Client: The target is a zinc-finger domain-containing protein from Pseudonocardia: MSLVAVLAEMPDLLERTISEHAPDHLGQCRECRDSSGVSAPWPCMMREMADEASDIRRGGLPGTYGGRHRPLRSVRV

The starting binder is a nanobody: QLQLVESGGGLVQAGGSMRLSCAASRNIRYSLMGWHRQAPGKQRELVAKIEGGSTDLADSVKGRFTISRDNTKNTVYLQMNSLKVEDTAVYYCAAVSRFTNLEFWGQGTQVTVSS

Structure prediction before any mutation:
Amino acid sequence: MSLVAVLAEMPDLLERTISEHAPDHLGQCRECRDSSGVSAPWPCMMREMADEASDIRRGGLPGTYGGRHRPLRSVRV
Amino acid sequence: QLQLVESGGGLVQAGGSMRLSCAASRNIRYSLMGWHRQAPGKQRELVAKIEGGSTDLADSVKGRFTISRDNTKNTVYLQMNSLKVEDTAVYYCAAVSRFTNLEFWGQGTQVTVSS
């Protein structure tokens, strides 16, 4: 089970994650620190996953972009 | 939930320029963002996409259009120069989420290029 799926099934954890992973005044995540004390840039990975879980919970309908058709892959570089 | 709102469309003379904006309701820094267009009676086609620092443009618009992103404003832009009557279409902003590949579309903005 992916972390996004876990968050979508756990609304209290989802709400806490969104609240804790917010930007500070320097555009960095308030919650994420590495062992050297360096903050992660905003948005951090946890916040991105929480936002996607919230889309699922709020009835956002997935497209078929990454599924059957992959429409944005059609343009050559 | 992620919402996309296009603006900036309208009437422009051939050879002119126009900039479209797509405002997102949350951060889109790591999303795949794209502009599509659909002319009457034609299939919707990808015009430009941006992911991270990488951009890609359809051959029909290379050298004329530029896609860019302002992450502080959660906005993607399509700069359209040297417009042709063939560029007349409804232009749609689209986003693909990073982890789940959820797809989001705006309502579109009309661009009409007159000769």

How does it sit?

Consultant: All structures and binding effects here come from a computer model, with nothing measured. Numbering runs sequentially along each chain, without an antibody scheme.

The binder's CDR3 gathers around target E52, hydrogen bonding to it through residues 97 to 100, while binder F99 lies against target M45 and M49. In CDR1, R26 forms a salt bridge with target D55. Framework residues H36 and W105 meet Y65 in a target loop.

Client: The first trial is Y30F. Binder Y30 rests against target P43 and E48. What does removing its hydroxyl do?

Consultant: It is predicted to be neutral, so the start remains the baseline, the best design so far. Phenylalanine keeps both contacts, suggesting that the hydroxyl adds little.

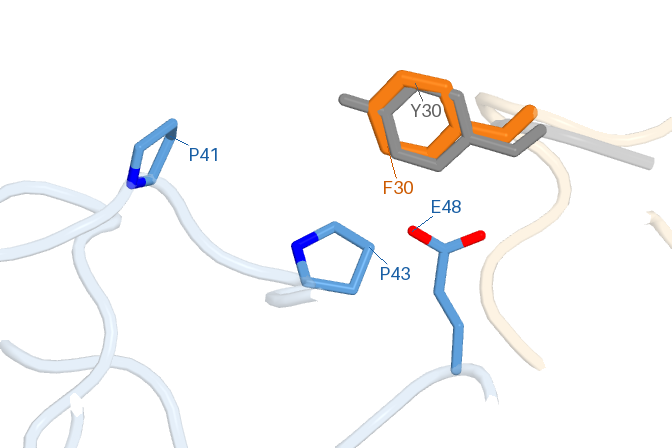
Binder Y30F near target P41, P43 and E48, with the old side chain gray, the new one orange and target residues blue. Throughout, dashed lines are the polar contacts of just the one model drawn; the text follows the consensus of the predictions, so the two can differ.

Client: Binder E103 touches target G63 and Y65. What about E103M?

Consultant: It scores below the baseline and is set aside. The model cannot place this variant reliably, so blaming the lost negative charge is tentative.

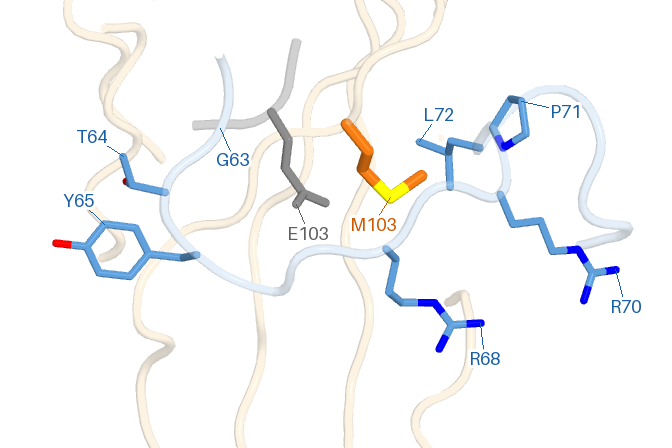
Binder E103M with target G63, Y65, R68 and R70.

Client: N27M replaces a CDR1 asparagine lying against target P43. How does it fare?

Consultant: It scores about level and is not kept. Methionine also reaches target W42 and R47, but the binder shifts, losing contacts that include its R98 salt bridge to target E48. Gains and losses may cancel.

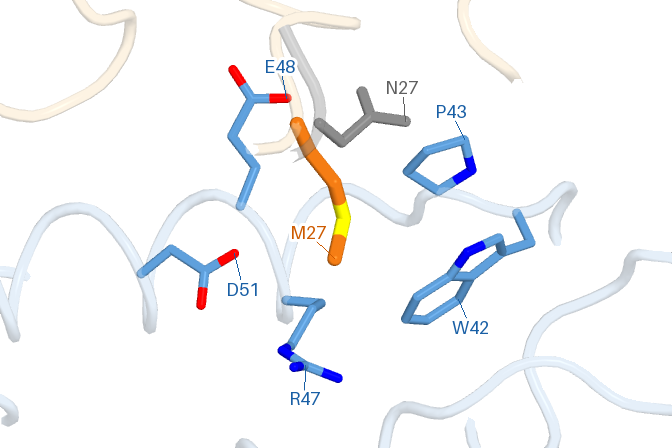
Binder N27M beside target W42, P43 and R47.

Client: Next come Y30F, T55W, S97L and T100S together. Binder Y30 touches target P43 and E48, and binder T55 has no steady contact. S97 and T100 hydrogen bond to target E52, with T100 also touching target V4.

Consultant: The combination is predicted to be beneficial and becomes the baseline. The pose shifts. L97 leans on target E52 without the hydrogen bond, while S100 keeps its bonds to E52 and trades target V4 for I56. F30 touches target E48, W55 still has no steady partner, and binder R29 gains a bond to the backbone of target P43. CDR3 may fit the helix better, but no single mutation can take the credit.

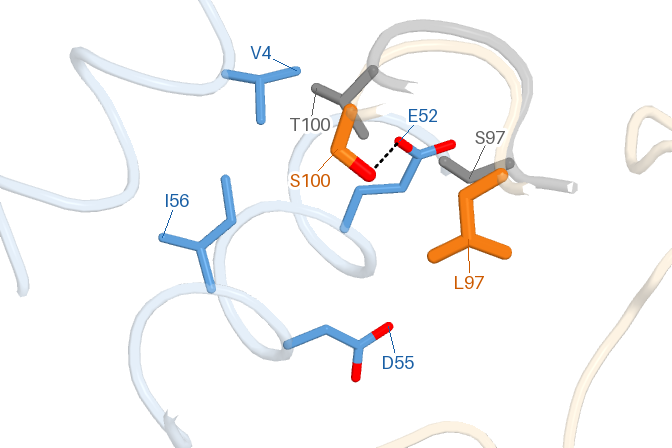
Binder T100S and S97L with target V4, E52, D55 and I56.

Client: What about R26E, R29K, F99E and N101Q? R26 meets target D51 and D55, R29 bonds to target P43, F99 nestles among target V4, M45, E48, M49 and E52, and N101 grazes target P62 and G63.

Consultant: This scores far below the baseline, with no dependable pose. Two new carboxylates facing an acidic helix probably cause repulsion, and F99's ring is gone, though these effects cannot be separated.

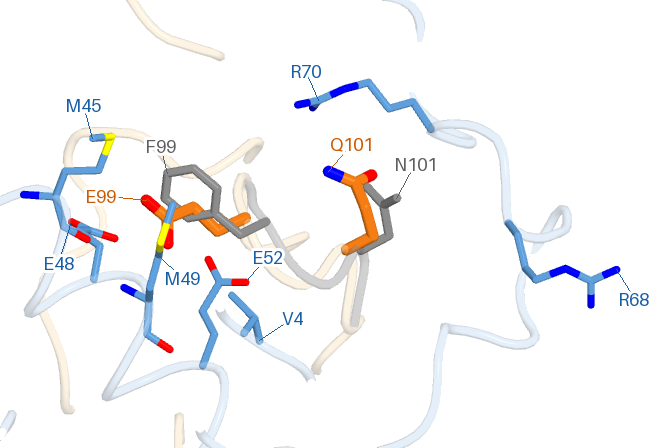
Binder F99E and N101Q, overlaid on the earlier pose, with target M45, E48, M49 and E52.

Client: Another trial combines R26H, F99Y, E103Y and F104H. Besides the R26 and F99 contacts just described, it involves E103 on target G63 and F104 on target D55.

Consultant: The set is predicted to be strongly deleterious, and its placement is uncertain. Mostly uncharged histidine may replace R26 poorly, and a hydroxyl may not suit F99's site, but any of the four could contribute.

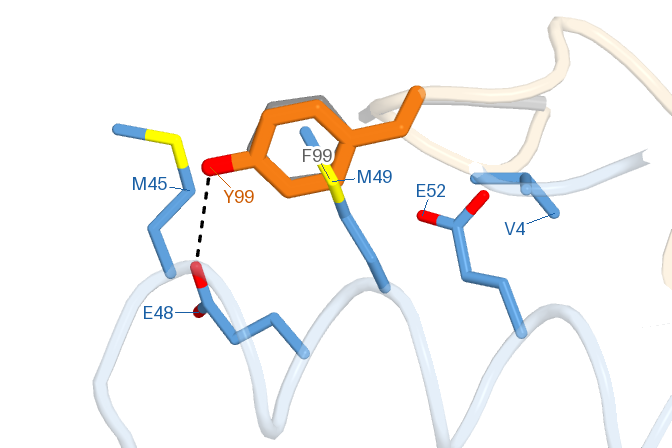
Binder F99Y among target V4, M45, E48, M49 and E52.

Client: And R29V, W55E, L97N and R98N? R29 bonds to target P43, W55 lacks a steady contact, L97 touches target E52, and R98's backbone bonds to that same glutamate.

Consultant: Together they score far below the baseline and yield no trustworthy structure. Removing two positive charges and adding a negative one plausibly works against this acidic surface.

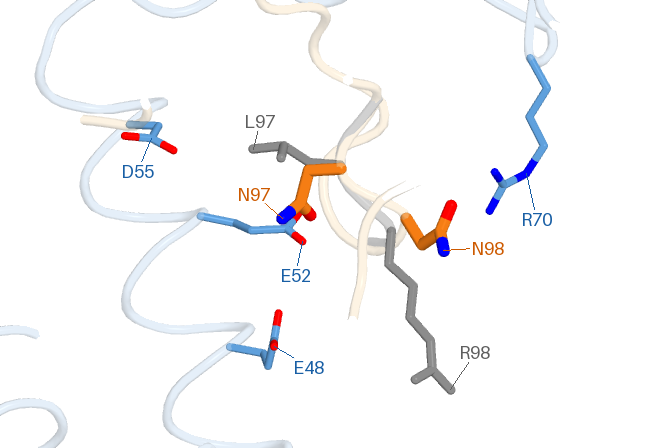
Binder R98N and L97N, overlaid on the earlier pose, with target E48, E52 and D55.

Client: Binder L102 lies against target D55, I56, G60, L61 and P62. What does L102R do?

Consultant: The prediction is deleterious, so leucine stays. Arginine retains target I56 and P62 and reaches Y65, but loses the others. A compact hydrophobic side chain seems better suited to this corner, where the helix gives way to a loop.

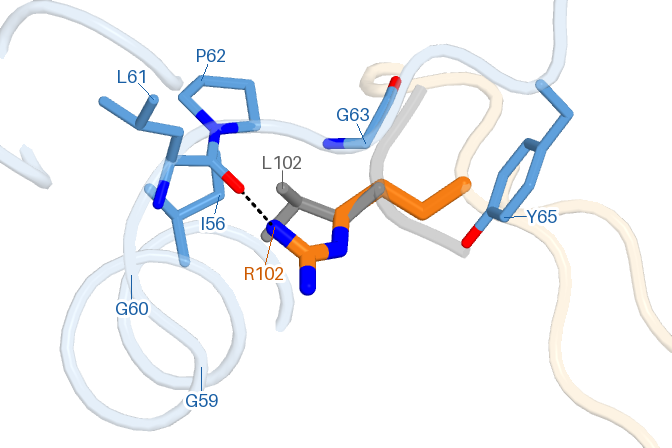
Binder L102R with target I56, L61, P62 and Y65.

Client: Now G34V, F99N, S100N and E103Y. Binder G34 has no steady contact, F99 sits by the target methionines, S100 meets target E52 and I56, and E103 touches target G63.

Consultant: This variant falls far below the baseline, and the model settles on no clear arrangement. Losing F99's ring or E103's charge could matter, as could crowding within the nanobody at position 34.

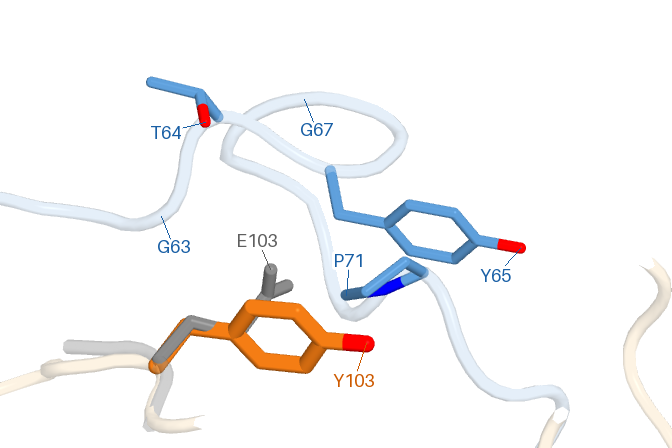
Binder E103Y, overlaid on the earlier pose, near target G63, T64 and Y65.

Client: Binder F30 rests on target E48. How does F30N compare?

Consultant: It is predicted to be neutral, and the baseline stands. Asparagine hydrogen bonds to target E48, and binder R98 regains its salt bridge there. Position 30 apparently does not require a ring.

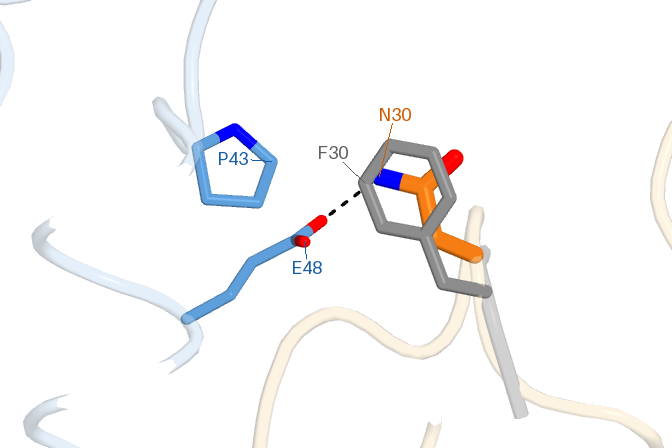
Binder F30N beside target P43 and E48.

Client: E103Q swaps the acid touching target G63 for an amide. What happens?

Consultant: It scores below the baseline, even though glutamine adds hydrogen bonds to the backbone of target L61 and T64 and a contact with Y65. The contacts do not explain this. Since methionine also scores lower, the charge may matter, perhaps through longer-range attraction to target R68 and R70.

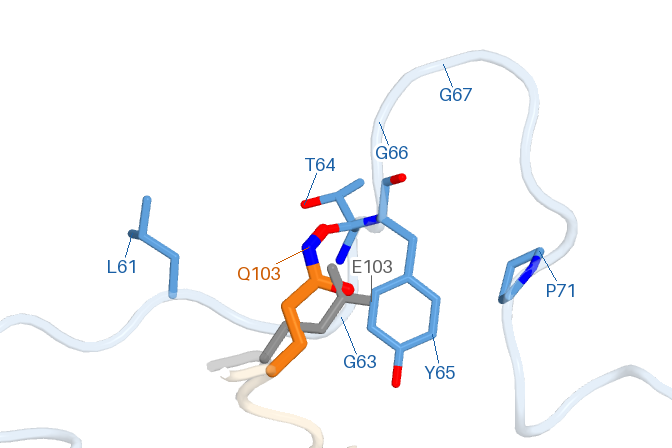
Binder E103Q with target L61, G63, T64 and Y65.

Client: Binder R98 bonds to target E52 through its backbone. What about R98E?

Consultant: That is predicted to be strongly deleterious, with no reliable pose to inspect. Glutamate could offer the same backbone bond, so the likely trouble is a negative charge near target E48 and E52.

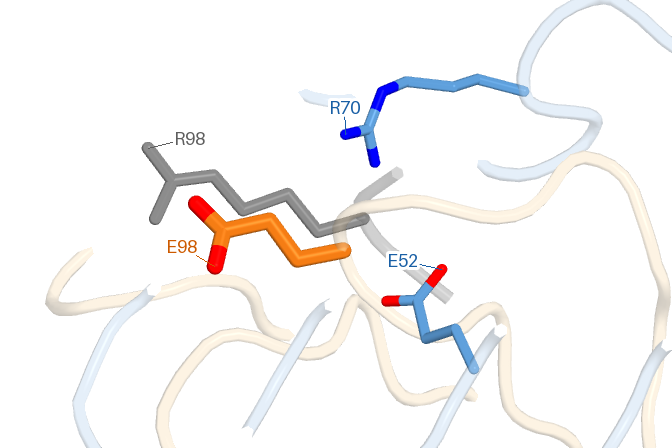
Binder R98E, overlaid on the earlier pose, with target E52 and R70.

Client: L57E changes a CDR2 residue with no consistent target contact. Does it register?

Consultant: It comes out neutral in the prediction and is not carried forward. Glutamate only brushes target V77, so this position is probably peripheral.

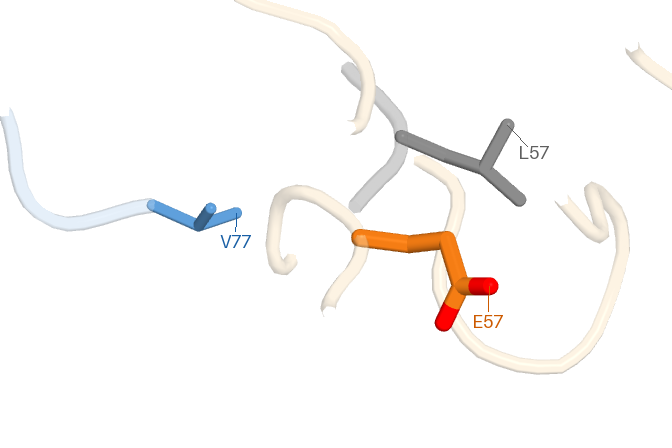
Binder L57E near target V77.

Client: Binder R26 lies along target D51 and pairs with D55. How does R26N fare?

Consultant: It scores far below the baseline and cannot be placed with confidence. Asparagine lacks arginine's reach and charge, so this single mutation points to the salt bridge as an anchor.

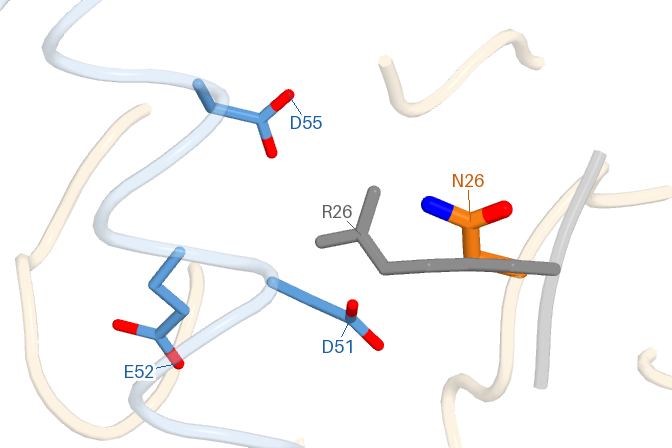
Binder R26N with target D51, E52 and D55.

Client: L97G removes the side chain resting on target E52. What follows?

Consultant: A deleterious effect is predicted. Glycine hardly reaches E52, and binder R29 loses its bond to target P43, although R98's salt bridge returns. Reduced packing and a floppier CDR3 are plausible causes.

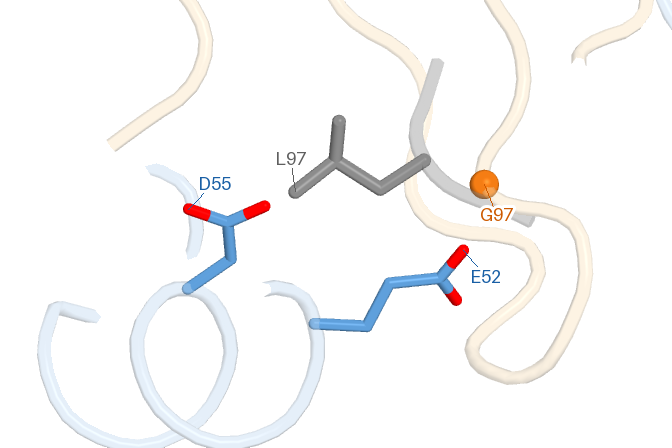
Binder L97G beside target E52 and D55.

Client: Binder L32, in CDR1, touches target L72. What does L32I do?

Consultant: It scores above the baseline and replaces it. Isoleucine still touches target L72, while binder R29, F30 and L46 gain contacts with target P41, C44 and V77, respectively. Branching closer to the backbone may subtly improve how CDR1 sits.

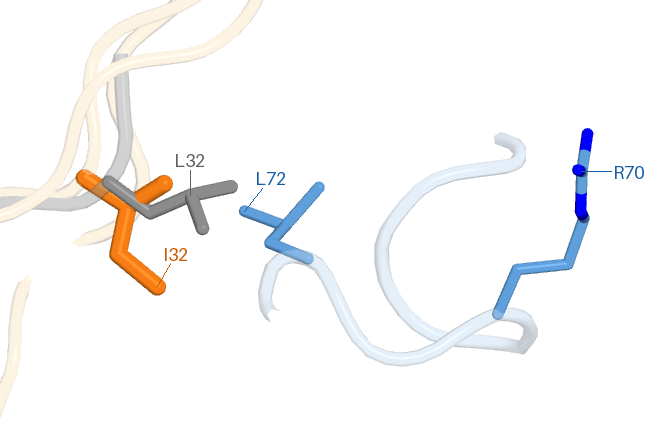
Binder L32I with target R70 and L72.

Client: And R98K, where the binder's backbone bonds to target E52?

Consultant: It is predicted to be neutral, so arginine stays. Lysine preserves the backbone bond while some contacts with the target loop rearrange. Set beside R98E, this suggests that charge matters more than exact shape.

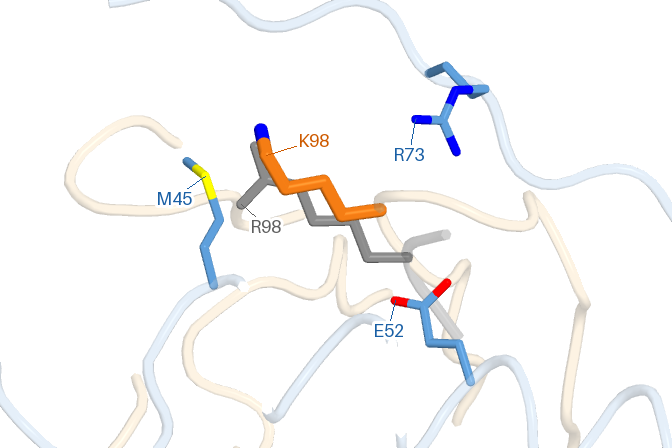
Binder R98K with target M45, E52 and R73.

Client: Which design ranks highest overall?

Consultant: The one carrying Y30F, L32I, T55W, S97L and T100S: QLQLVESGGGLVQAGGSMRLSCAASRNIRFSIMGWHRQAPGKQRELVAKIEGGSWDLADSVKGRFTISRDNTKNTVYLQMNSLKVEDTAVYYCAAVLRFSNLEFWGQGTQVTVSS

It scores far above the start, and its predicted interface is moderately confident.

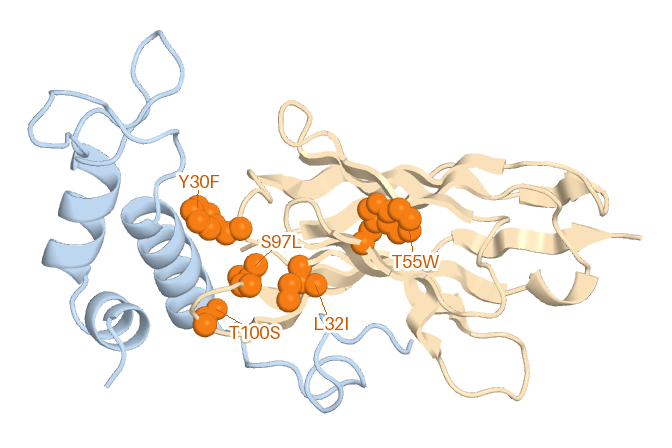
The whole final complex, with the target pale blue, the binder pale orange and side chains that differ from the start as orange spheres.

Client: What does this target want from a binder?

Consultant: The predictions favor positive charge facing the target's acidic helix: arginine at binder position 26 for target D55, and arginine or lysine at 98. They favor a CDR3 that hydrogen bonds to target E52 through its backbone and S100, with leucines at 97 and 102 for packing. Binder F99 against target M45 and M49 looks worth keeping, though it changes only alongside other mutations. Toward the target's loop, they prefer glutamate at binder 103 and isoleucine at 32, while positions 27, 30 and 57 tolerate the substitutions tried.

They disfavor a short neutral residue at 26, an acid at 98, glycine at 97, arginine at 102 and loss of the charge at 103, even when the replacement makes more contacts.